# Substitutions in an antibody Fv against a DUF3052 domain-containing protein

Target, a DUF3052 domain-containing protein from Actinomycetota: MSVISKLQIKPGQSVVVLGKPDDVQLEIEAAGDAAAADAVLAFVTTSGDLLGTDAQAALAAARRDALAWVAYPKGGKLGTDLNRDTLAAALSERGVRPVRQVAIDDTWSALRFRPGD

Starting Fv: VH: EVQLVQSGAEVKKPGASVKVSCKASGYTFTSYLMHWVRQAPGQGLEWIGYIATVLGIPTYARKFQGRVTMTADTSTSTVYMELSSLRSEDTAVYYCARAYGPDHYYLDYWGQGTLVTVSS VL: DVQVTQSPSSLSASVGDRVTITCRSSQSLLEDDDTNYLSWYLHKPGKAPQLLIYEASNRASGVPDRFSGSGSGTDFTLTISSLQPEDFATYYCQQSYEAFYTFGQGTKVEIK

Backbone model:
């Protein structure tokens, strides 16, 4: 199953990718306005990155119930202080809730967020 | 060696609050999440929530939302769980437990447990 | 919320018996990197719970090889190949998919 299919992105949907490392291979190039996109995928490496504009764009997408994904390094790779549960707690405090996780590659996983309860 | 040492047993009346502590040692405190789990008499294990110690941000099970508060003090490597508006059904042994590793989501080390008794 | 249900609720067995406990999840616990977010714990009265199996099939450090876990997706099994007197305990499965955690109701294993 392709990464696009794992992210639940359907043909014709607009996708914005933020902060993607050069060595991550995706089938879609980032284009367009994150505020209007059908899907937003933001890459974060550390908890400090959750204060940045890329994470804020993903949170805004989650709040409007677009396909909002935040990718983070697996297994402490890249010196991250994040894992799935740390990321889930941090963003849940900001009005969204985690609903699904997928692997992007050997280094990155992504967690989907929807509007909080 | 990893150790989780909890505060002592508590006896409370209905309507009161209890605050249980869990002091961690033998590992880098902020690299691991801390969970709280309880077991009431005759019942199974029940997950209460966890705190992301690096951020001081908790996640609570729905049943406890609004009655539980978890905090972490990184200077003493201690987590706290406070449960308010106590009822008799909150009588249980409360455990802290560490989540193993950066990408593992299971509980590898447990505190000795703290008995909280709620009685009129 | 993901729920997990154990079977049986209790059983009695003799030393040396093979014991099998099942855990069924309300939804798949299999991540697309082939990780199953299911663990097994042993709990004796007066003691803290002890991790036995993580990620469905991996024994935790110090756990005897008579304990094994199997299964994937929604159906999981804990097997004790030759029951020992110290294995009298209640066993719990736990799911940890989607950053919320749920324990099964427990299976009490009694030694005849």
């Amino acid at each position: 199953m392709s990464v696009i299919s794992k992210l639940q992105i359907k043909p014709g949907q607009s996708v914005v990718v933020l902060g993607k490392p050069d060595d991550v291979q995706l089938e879609i190039e980032a284009a367009g306005d994150a505020a209007a996109a059908d899907a937003v995928l933001a890459f974060v490496t550390t908890s400090g990155d959750l204060l940045g504009t890329d994470a804020q764009a993903a949170l805004a997408a989650a709040r409007r119930d677009a396909l909002a994904w935040v990718a983070y390094p697996k297994g402490g790779k890249l010196g991250t202080d994040l894992n799935r549960d740390t990321l889930a707690a941090a963003l849940s405090e900001r009005g969204v809730r985690p609903v699904r996780q997928v692997a992007i590659d050997d280094t990155w996983s992504a967690l989907r967020f929807r509007p909080g309860d | 060696e990893v150790q989780l040492v909890q505060s002592g047993a508590e006896v409370k009346k209905p309507g009161a609050s209890v605050k249980v502590s869990c002091k961690a040692s033998g590992y880098t405190f902020t690299s691991y999440l801390m969970h709280w789990v309880r077991q009431a008499p005759g019942q199974g294990l029940e997950w209460i929530g966890y705190i992301a110690t690096v951020l001081g941000i908790p996640t609570y099970a729905r049943k406890f939302q609004g009655r539980v508060t978890m905090t972490a003090d990184t200077s003493t490597s201690t987590v706290y769980m406070e449960l308010s508006s106590l009822r008799s059904e909150d009588t249980a042994v409360y455990y802290c437990a560490r989540a193993y590793g950066p990408d593992h989501y299971y509980l590898d080390y447990w505190g000795q447990g703290t008995l909280v008794t709620v009685s009129s | 919320d993901v729920q997990v249900t154990q079977s049986p609720s209790s059983l009695s067995a003799s030393v040396g018996d093979r014991v099998t406990i099942t855990c069924r999840s309300s939804q798949s616990l299999l991540e697309d990197d082939d990780t199953n977010y299911l663990s097994w714990y042993l709990h004796k009265p007066g003691k803290a719970p002890q991790l036995l199996i993580y990620e469905a099939s991996n024994r935790a450090s110090g756990v005897p090889d008579r304990f094994s876990g199997s299964g994937s997706g929604t159906d999981f099994t804990l097997t004790i190949s030759s029951l020992q007197p110290e294995d009298f305990a209640t066993y719990y499965c736990q799911q940890s998919y989607e950053a919320f955690y749920t324990f099964g109701q427990g299976t009490k294993v009694e030694i005849k």

Binder residues carry the prefix VH or VL, and unprefixed residues belong to the target. Numbering is sequential along each chain and follows no antibody scheme. All structures are computed, and every outcome is a prediction from those models rather than a measurement.

The site centres on a helical stretch beginning at R84 and D85, flanked by loops around G75 and N83 and a strand from P98 to A103. In the starting model, CDR-H2 lies along the helix, CDR-H3 meets the loops, and CDR-L1 and CDR-L3 reach the strand. Each trial modifies the incumbent, the best design so far, and is ranked against it.

## The surroundings of D85

Trial 1, VH Y50D with VL E31T, ranks far worse. VH Y50 rests against D85 and hydrogen-bonds to its backbone, while VL E31 lies against Q101. The variant has no reliable pose. A short, acidic replacement for the tyrosine may lose reach and repel D85, although neither substitution is tested alone.

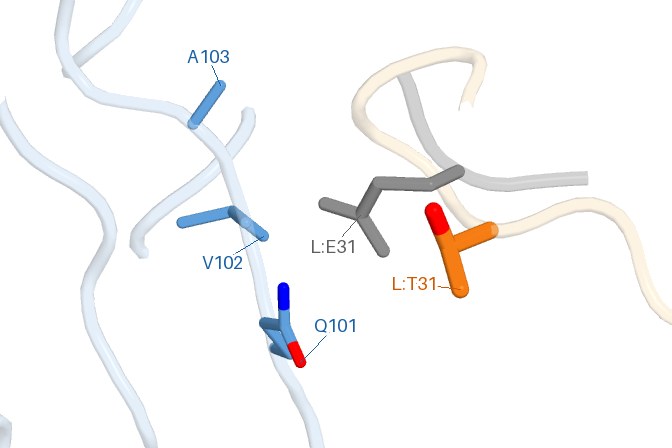
VL E31T beside target Q101, V102 and A103, with the old side chain in gray, the new one in orange and target residues in blue. In every panel, a dashed line is a polar contact in that particular model; some don't hold up in repeat predictions, and the text doesn't count them.

Trial 2 pairs VH P102L with VL Y101H and also ranks far worse. In the incumbent, VH P102 fits against G75 and G76 and bonds through its backbone to N83, and VL Y101 contacts and hydrogen-bonds to D85. The new complex cannot be placed with confidence. Leucine may suit the glycine loop poorly, or histidine may fall short of D85.

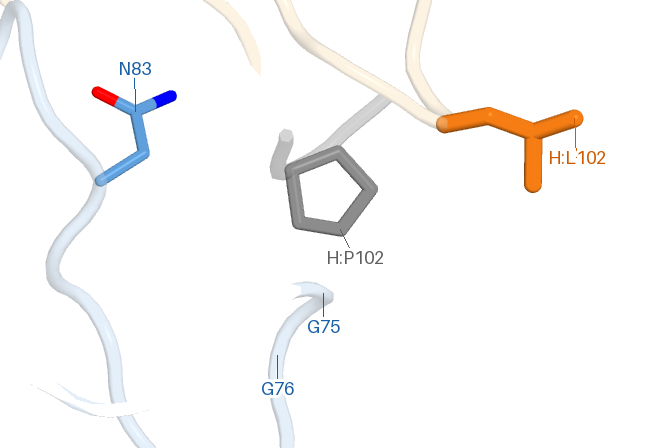
VH P102L near target G75, G76 and N83, with the variant laid onto the earlier design's pose.

In trial 3, VH T59E with VL F100Y ranks far worse. VH T59 only grazes A89, and VL F100 is similarly marginal at P98. These slight contacts do not explain the result, and the variant's pose is too uncertain to interpret.

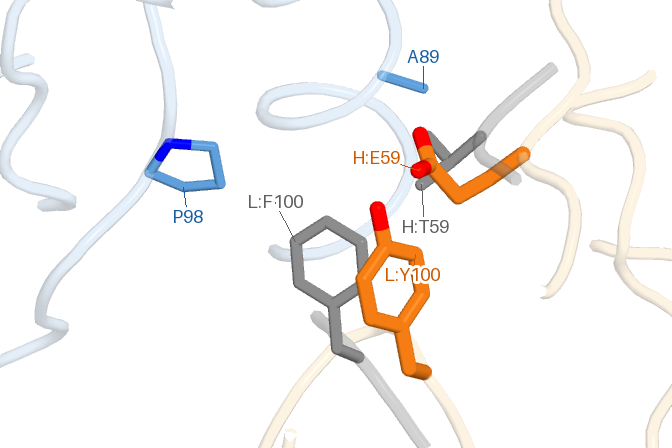
VH T59E and VL F100Y with target A89 and P98.

## The strand, the helix and the edges of the site

Trial 4 combines VH A99G with VL E98G/A99Q, and the design ranks far worse. VL E98 lies against V99, a contact that glycine has no side chain to reproduce. VL A99 skims R84, D85, A88 and P98, while VH A99 has no stable target contact. No dependable pose emerges. The glycines could loosen both CDR3 loops, but their effects cannot be separated from the glutamine's.

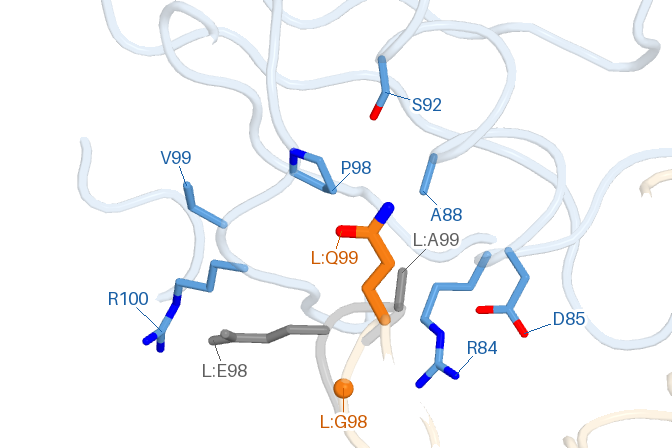
VL E98G/A99Q among target R84, D85, A88, S92, P98, V99 and R100.

Trial 5, VH I57P with VL S96N/E98I, ranks worse. On the helix, VH P57 keeps the isoleucine's contacts with A89 and E93 but loses A90. VL N96 preserves the backbone hydrogen bond to R84, and VL I98 meets P98, R100 and Q101 in place of V99. Elsewhere, VH L33 gains contact with T86, VH L55 reaches D81, and VL Y101 hydrogen-bonds to R84. These gains may be outweighed by poorer helix coverage or the removal of an acid near R100.

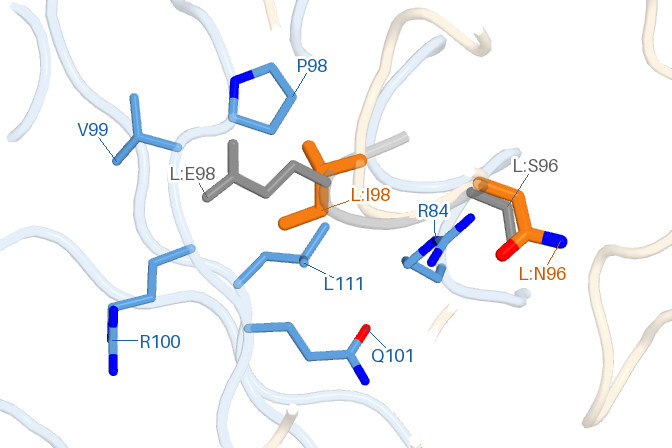
VL S96N/E98I with target R84, P98, V99, R100, Q101 and L111.

With VH V54A and VL E98D, trial 6 ranks far worse. VH V54 only brushes D81 and T86, whereas VL E98 rests on V99, and the variant yields no trustworthy pose. Both substitutions shorten a side chain without changing its charge, which suggests that size matters at one or both positions.

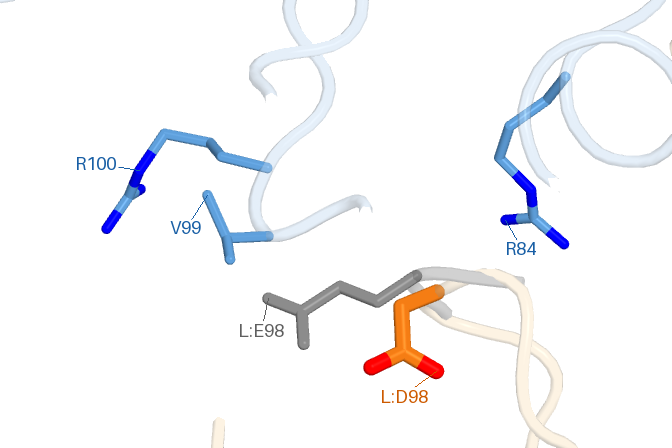
VL E98D beside target R84, V99 and R100.

Trial 7 introduces VH D103Y with VL T35Y/F100P and ranks far worse. Beforehand, VH D103 sits against G75, VL F100 scarcely reaches P98, and VL T35 makes no persistent target contact. The new interface is unresolved. An aromatic ring may fit the glycine loop badly, or proline may distort CDR-L3.

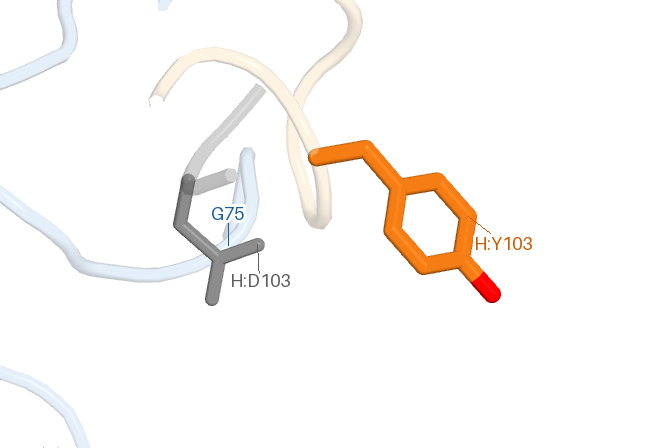
VH D103Y near target G75, with the variant superimposed on the earlier design's pose.

In trial 8, VH Y50D with VL D32L ranks far worse. VL D32 lies against K6, forms a salt bridge with it and hydrogen-bonds to the A103 backbone. A leucine side chain can supply neither polar interaction. However, the pose is unreliable and VH Y50D is shared with trial 1, so the cost of VL D32L itself is unknown.

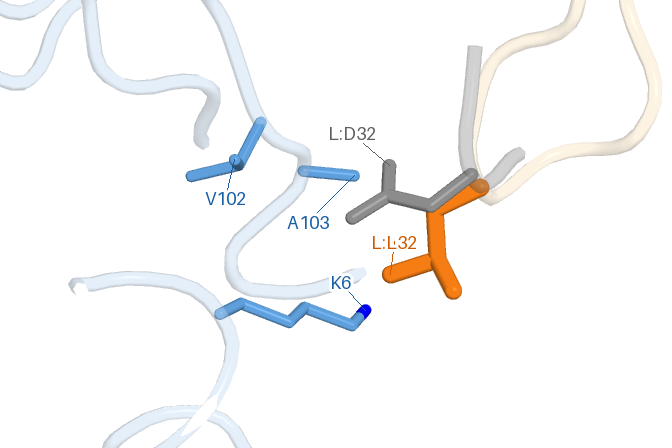
VL D32L near target K6, V102 and A103, with the variant laid onto the earlier design's pose.

Trial 9 pairs VH P102R with VL A99Q and ranks far better. Where VL A99 made only glancing contacts, glutamine settles against A88 and P98, apparently filling space between helix and strand. VH R102 keeps the backbone hydrogen bond to N83 but gives up the proline's packing against G75 and G76. VL Y101 also loses its packing against D85 while remaining hydrogen-bonded to it. Neither substitution can be credited alone, and trial 4 shows that the glutamine does not ensure a gain. Both are carried forward in the new incumbent.

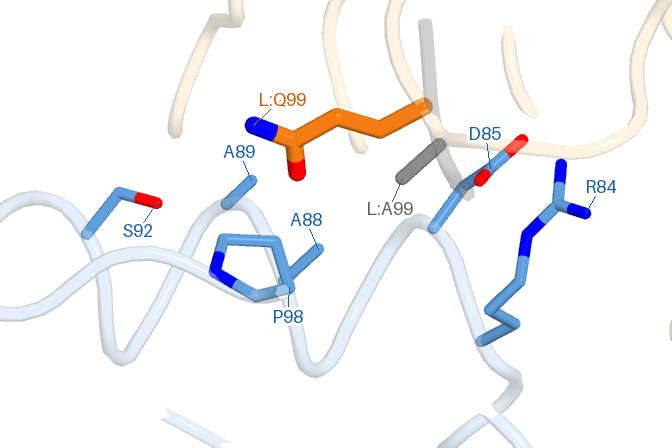
VL A99Q among target R84, D85, A88, A89, S92 and P98.

## R84 and the neighbouring loops

Trial 10, VH L55I with VL Y97F/Y101Q, ranks about the same, and the incumbent stays. VH I55 retains T86 and adds A90, while VH I57 loses A90 and VH Y105 loses N83. VL F97 keeps the backbone hydrogen bond to R84, which needs no tyrosine hydroxyl. VL Q101 no longer bonds to D85 and only skirts it and R84. That bond may be dispensable, or the other changes may offset its loss.

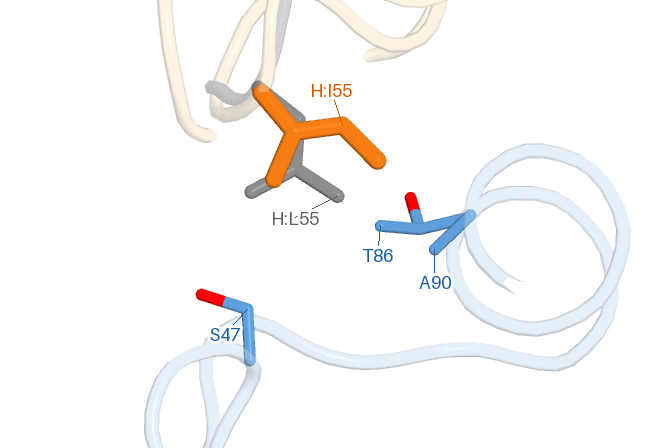
VH L55I with target S47, T86 and A90.

Trial 11 makes VH D103Q/Y105Q, which ranks far worse. In the incumbent, VH D103 hydrogen-bonds to the G75 backbone. VH Y105 lies across N83, R84 and D85 and bonds to the R84 backbone. The variant has no convincing pose. Glutamine can form hydrogen bonds too, but probably cannot match the compact geometry of aspartate or the broad face of tyrosine.

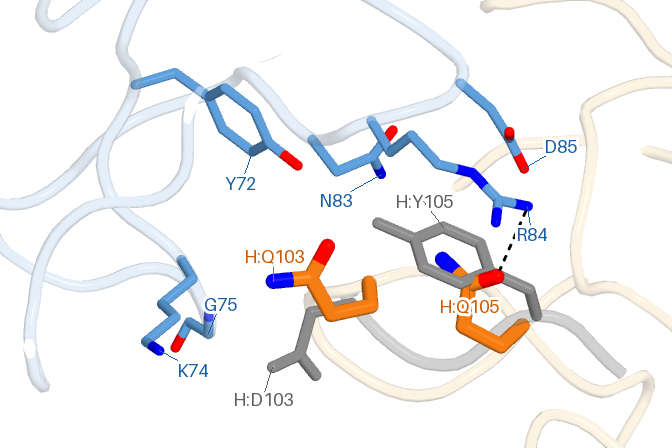
VH D103Q/Y105Q with target Y72, K74, G75, N83, R84 and D85.

In trial 12, VH L33P/D108A with VL Y97I ranks better. VL I97 preserves the backbone hydrogen bond to R84 and adds packing against R100. Hydrogen bonds to R100 also appear from VL Q27 and the VL S28 backbone, and VL Q99 now bonds to S92. VH P33 trades the leucine's contact with D85 for a light touch on N83, D85 and T86, and VH position 108 has no steady target contact before or after. Closer engagement of R100 is a plausible cause, though no substitution is isolated. All three pass into the new incumbent.

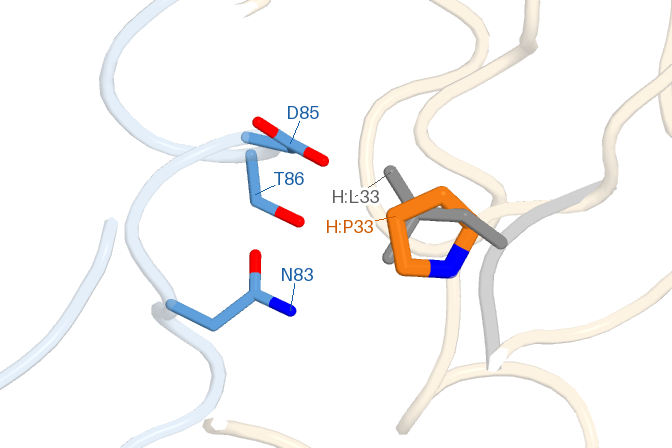
VH L33P beside target N83, D85 and T86.

## The CDR3 loops, from G75 to R100

Trial 13 combines VH R102P/D103F with VL I97Y and ranks far worse. In this incumbent, VH R102 contacts G75 and hydrogen-bonds to the T80 backbone, whereas proline keeps only the backbone bond to N83. VH F103 spreads over G75, G76, L82 and N83 but lacks the aspartate's K74 contact and its bond to the G75 backbone. VL Y97 still bonds to R84, but both it and VL Q27 lose R100. VH V54 and VH L55 part from D81 and T86, respectively, while VL D33 gains a salt bridge with K74. The added contacts appear not to repay the lost hydrogen bonds and packing.

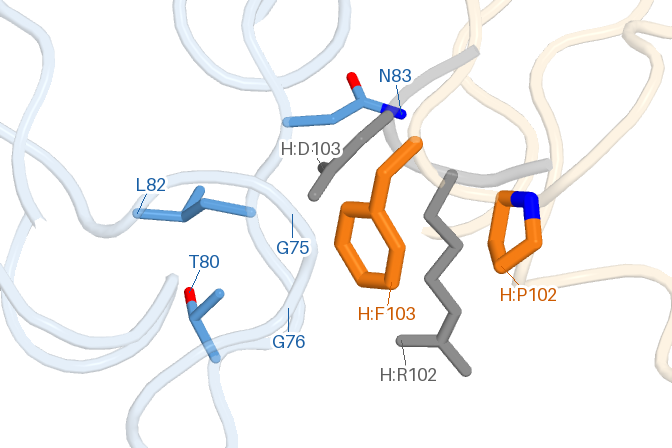
VH R102P/D103F with target G75, G76, T80, L82 and N83, with the old binder laid onto the new pose.

Trial 14, VH R102P with VL I97L/Q99A, ranks worse. VH P102 holds G75 and N83 but loses the bond to T80. VL L97, despite being an isomer of isoleucine, leaves R100 and only grazes R84. VL A99 contacts D85 in place of A88, S92 and P98. The bonds from VL Q27 and VL S28 to R100 disappear, as does the salt bridge from VL D32 to K6. These losses seem to outweigh new contacts of VH D103 with G75, VL Y37 with Q101 and VL Y101 with D85.

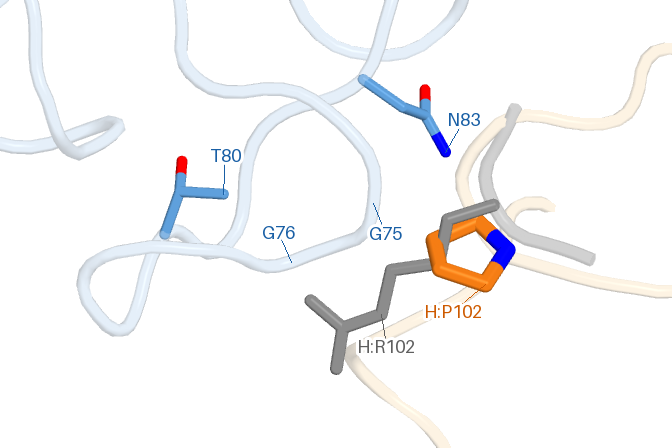
VH R102P near target G75, G76, T80 and N83.

With VH Y105W and VL Q99L, trial 15 ranks far worse. VH W105 covers N83, R84 and D85 but lacks the tyrosine's hydrogen bond to the R84 backbone. VL L99 keeps P98 and meets R84, losing A88 and the bond to S92. CDR-L1 also loses its hydrogen bonds to R100 and A103. Both replacements still pack, which suggests that bulk cannot stand in for a well-placed polar group at one or both sites.

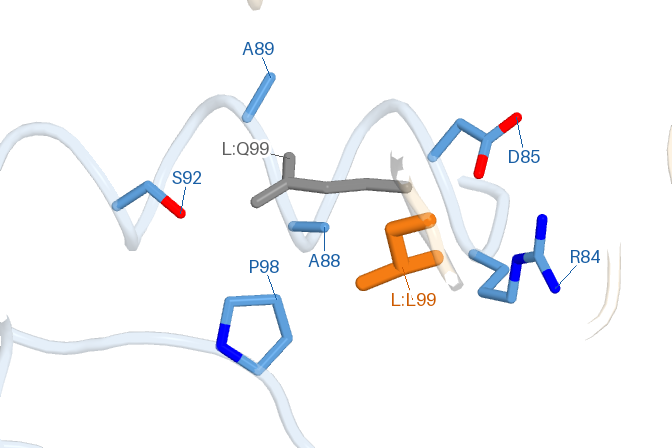
VL Q99L among target R84, D85, A88, A89, S92 and P98.

## The interface as a whole

The best design overall comes from trial 12 and carries VH L33P/P102R/D108A and VL Y97I/A99Q. It ranks far better than the start, and its interface is predicted with confidence.

Final Fv: VH: EVQLVQSGAEVKKPGASVKVSCKASGYTFTSYPMHWVRQAPGQGLEWIGYIATVLGIPTYARKFQGRVTMTADTSTSTVYMELSSLRSEDTAVYYCARAYGRDHYYLAYWGQGTLVTVSS VL: DVQVTQSPSSLSASVGDRVTITCRSSQSLLEDDDTNYLSWYLHKPGKAPQLLIYEASNRASGVPDRFSGSGSGTDFTLTISSLQPEDFATYYCQQSIEQFYTFGQGTKVEIK

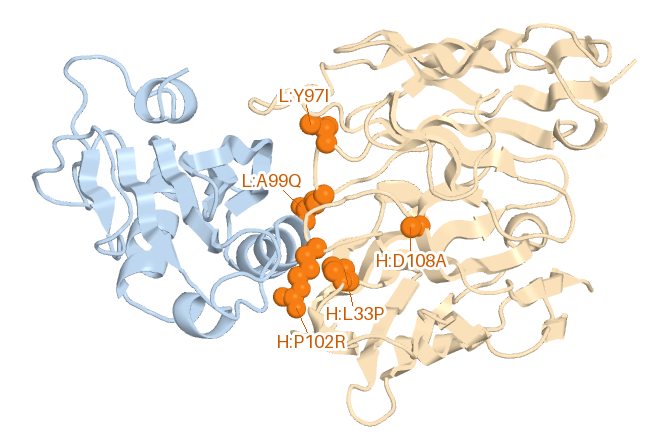
The whole final complex, with the target in pale blue, the binder in pale orange and side chains that differ from the start as orange spheres.

Because substitutions were always tested in groups, preferences at single positions are inferences. Along the helix, the predictions favor tyrosines at VH 50 and VH 105, which combine packing with hydrogen bonds to the D85 and R84 backbones. Aliphatic side chains at VH 52, 54, 55 and 57 cover the helix and nearby D81. At the loops, they favor arginine at VH 102 and aspartate at VH 103, whose side chains bond to the backbone of T80 and G75.

On the strand side, the favored CDR-L3 holds R84 through its backbone. It places isoleucine at VL 97 against R100, glutamate at VL 98 in a salt bridge with R100, and glutamine at VL 99 among A88, S92 and P98. VL Q27 and VL S28 add hydrogen bonds to R100, and an aspartate at VL 32 complements K6.

The predictions disfavor designs that put an acid at VH 50, an aromatic ring at VH 103 or a shorter side chain at VL 98, and those that exchange the hydrogen bonds of VH Y105 and VL Q99 for packing alone.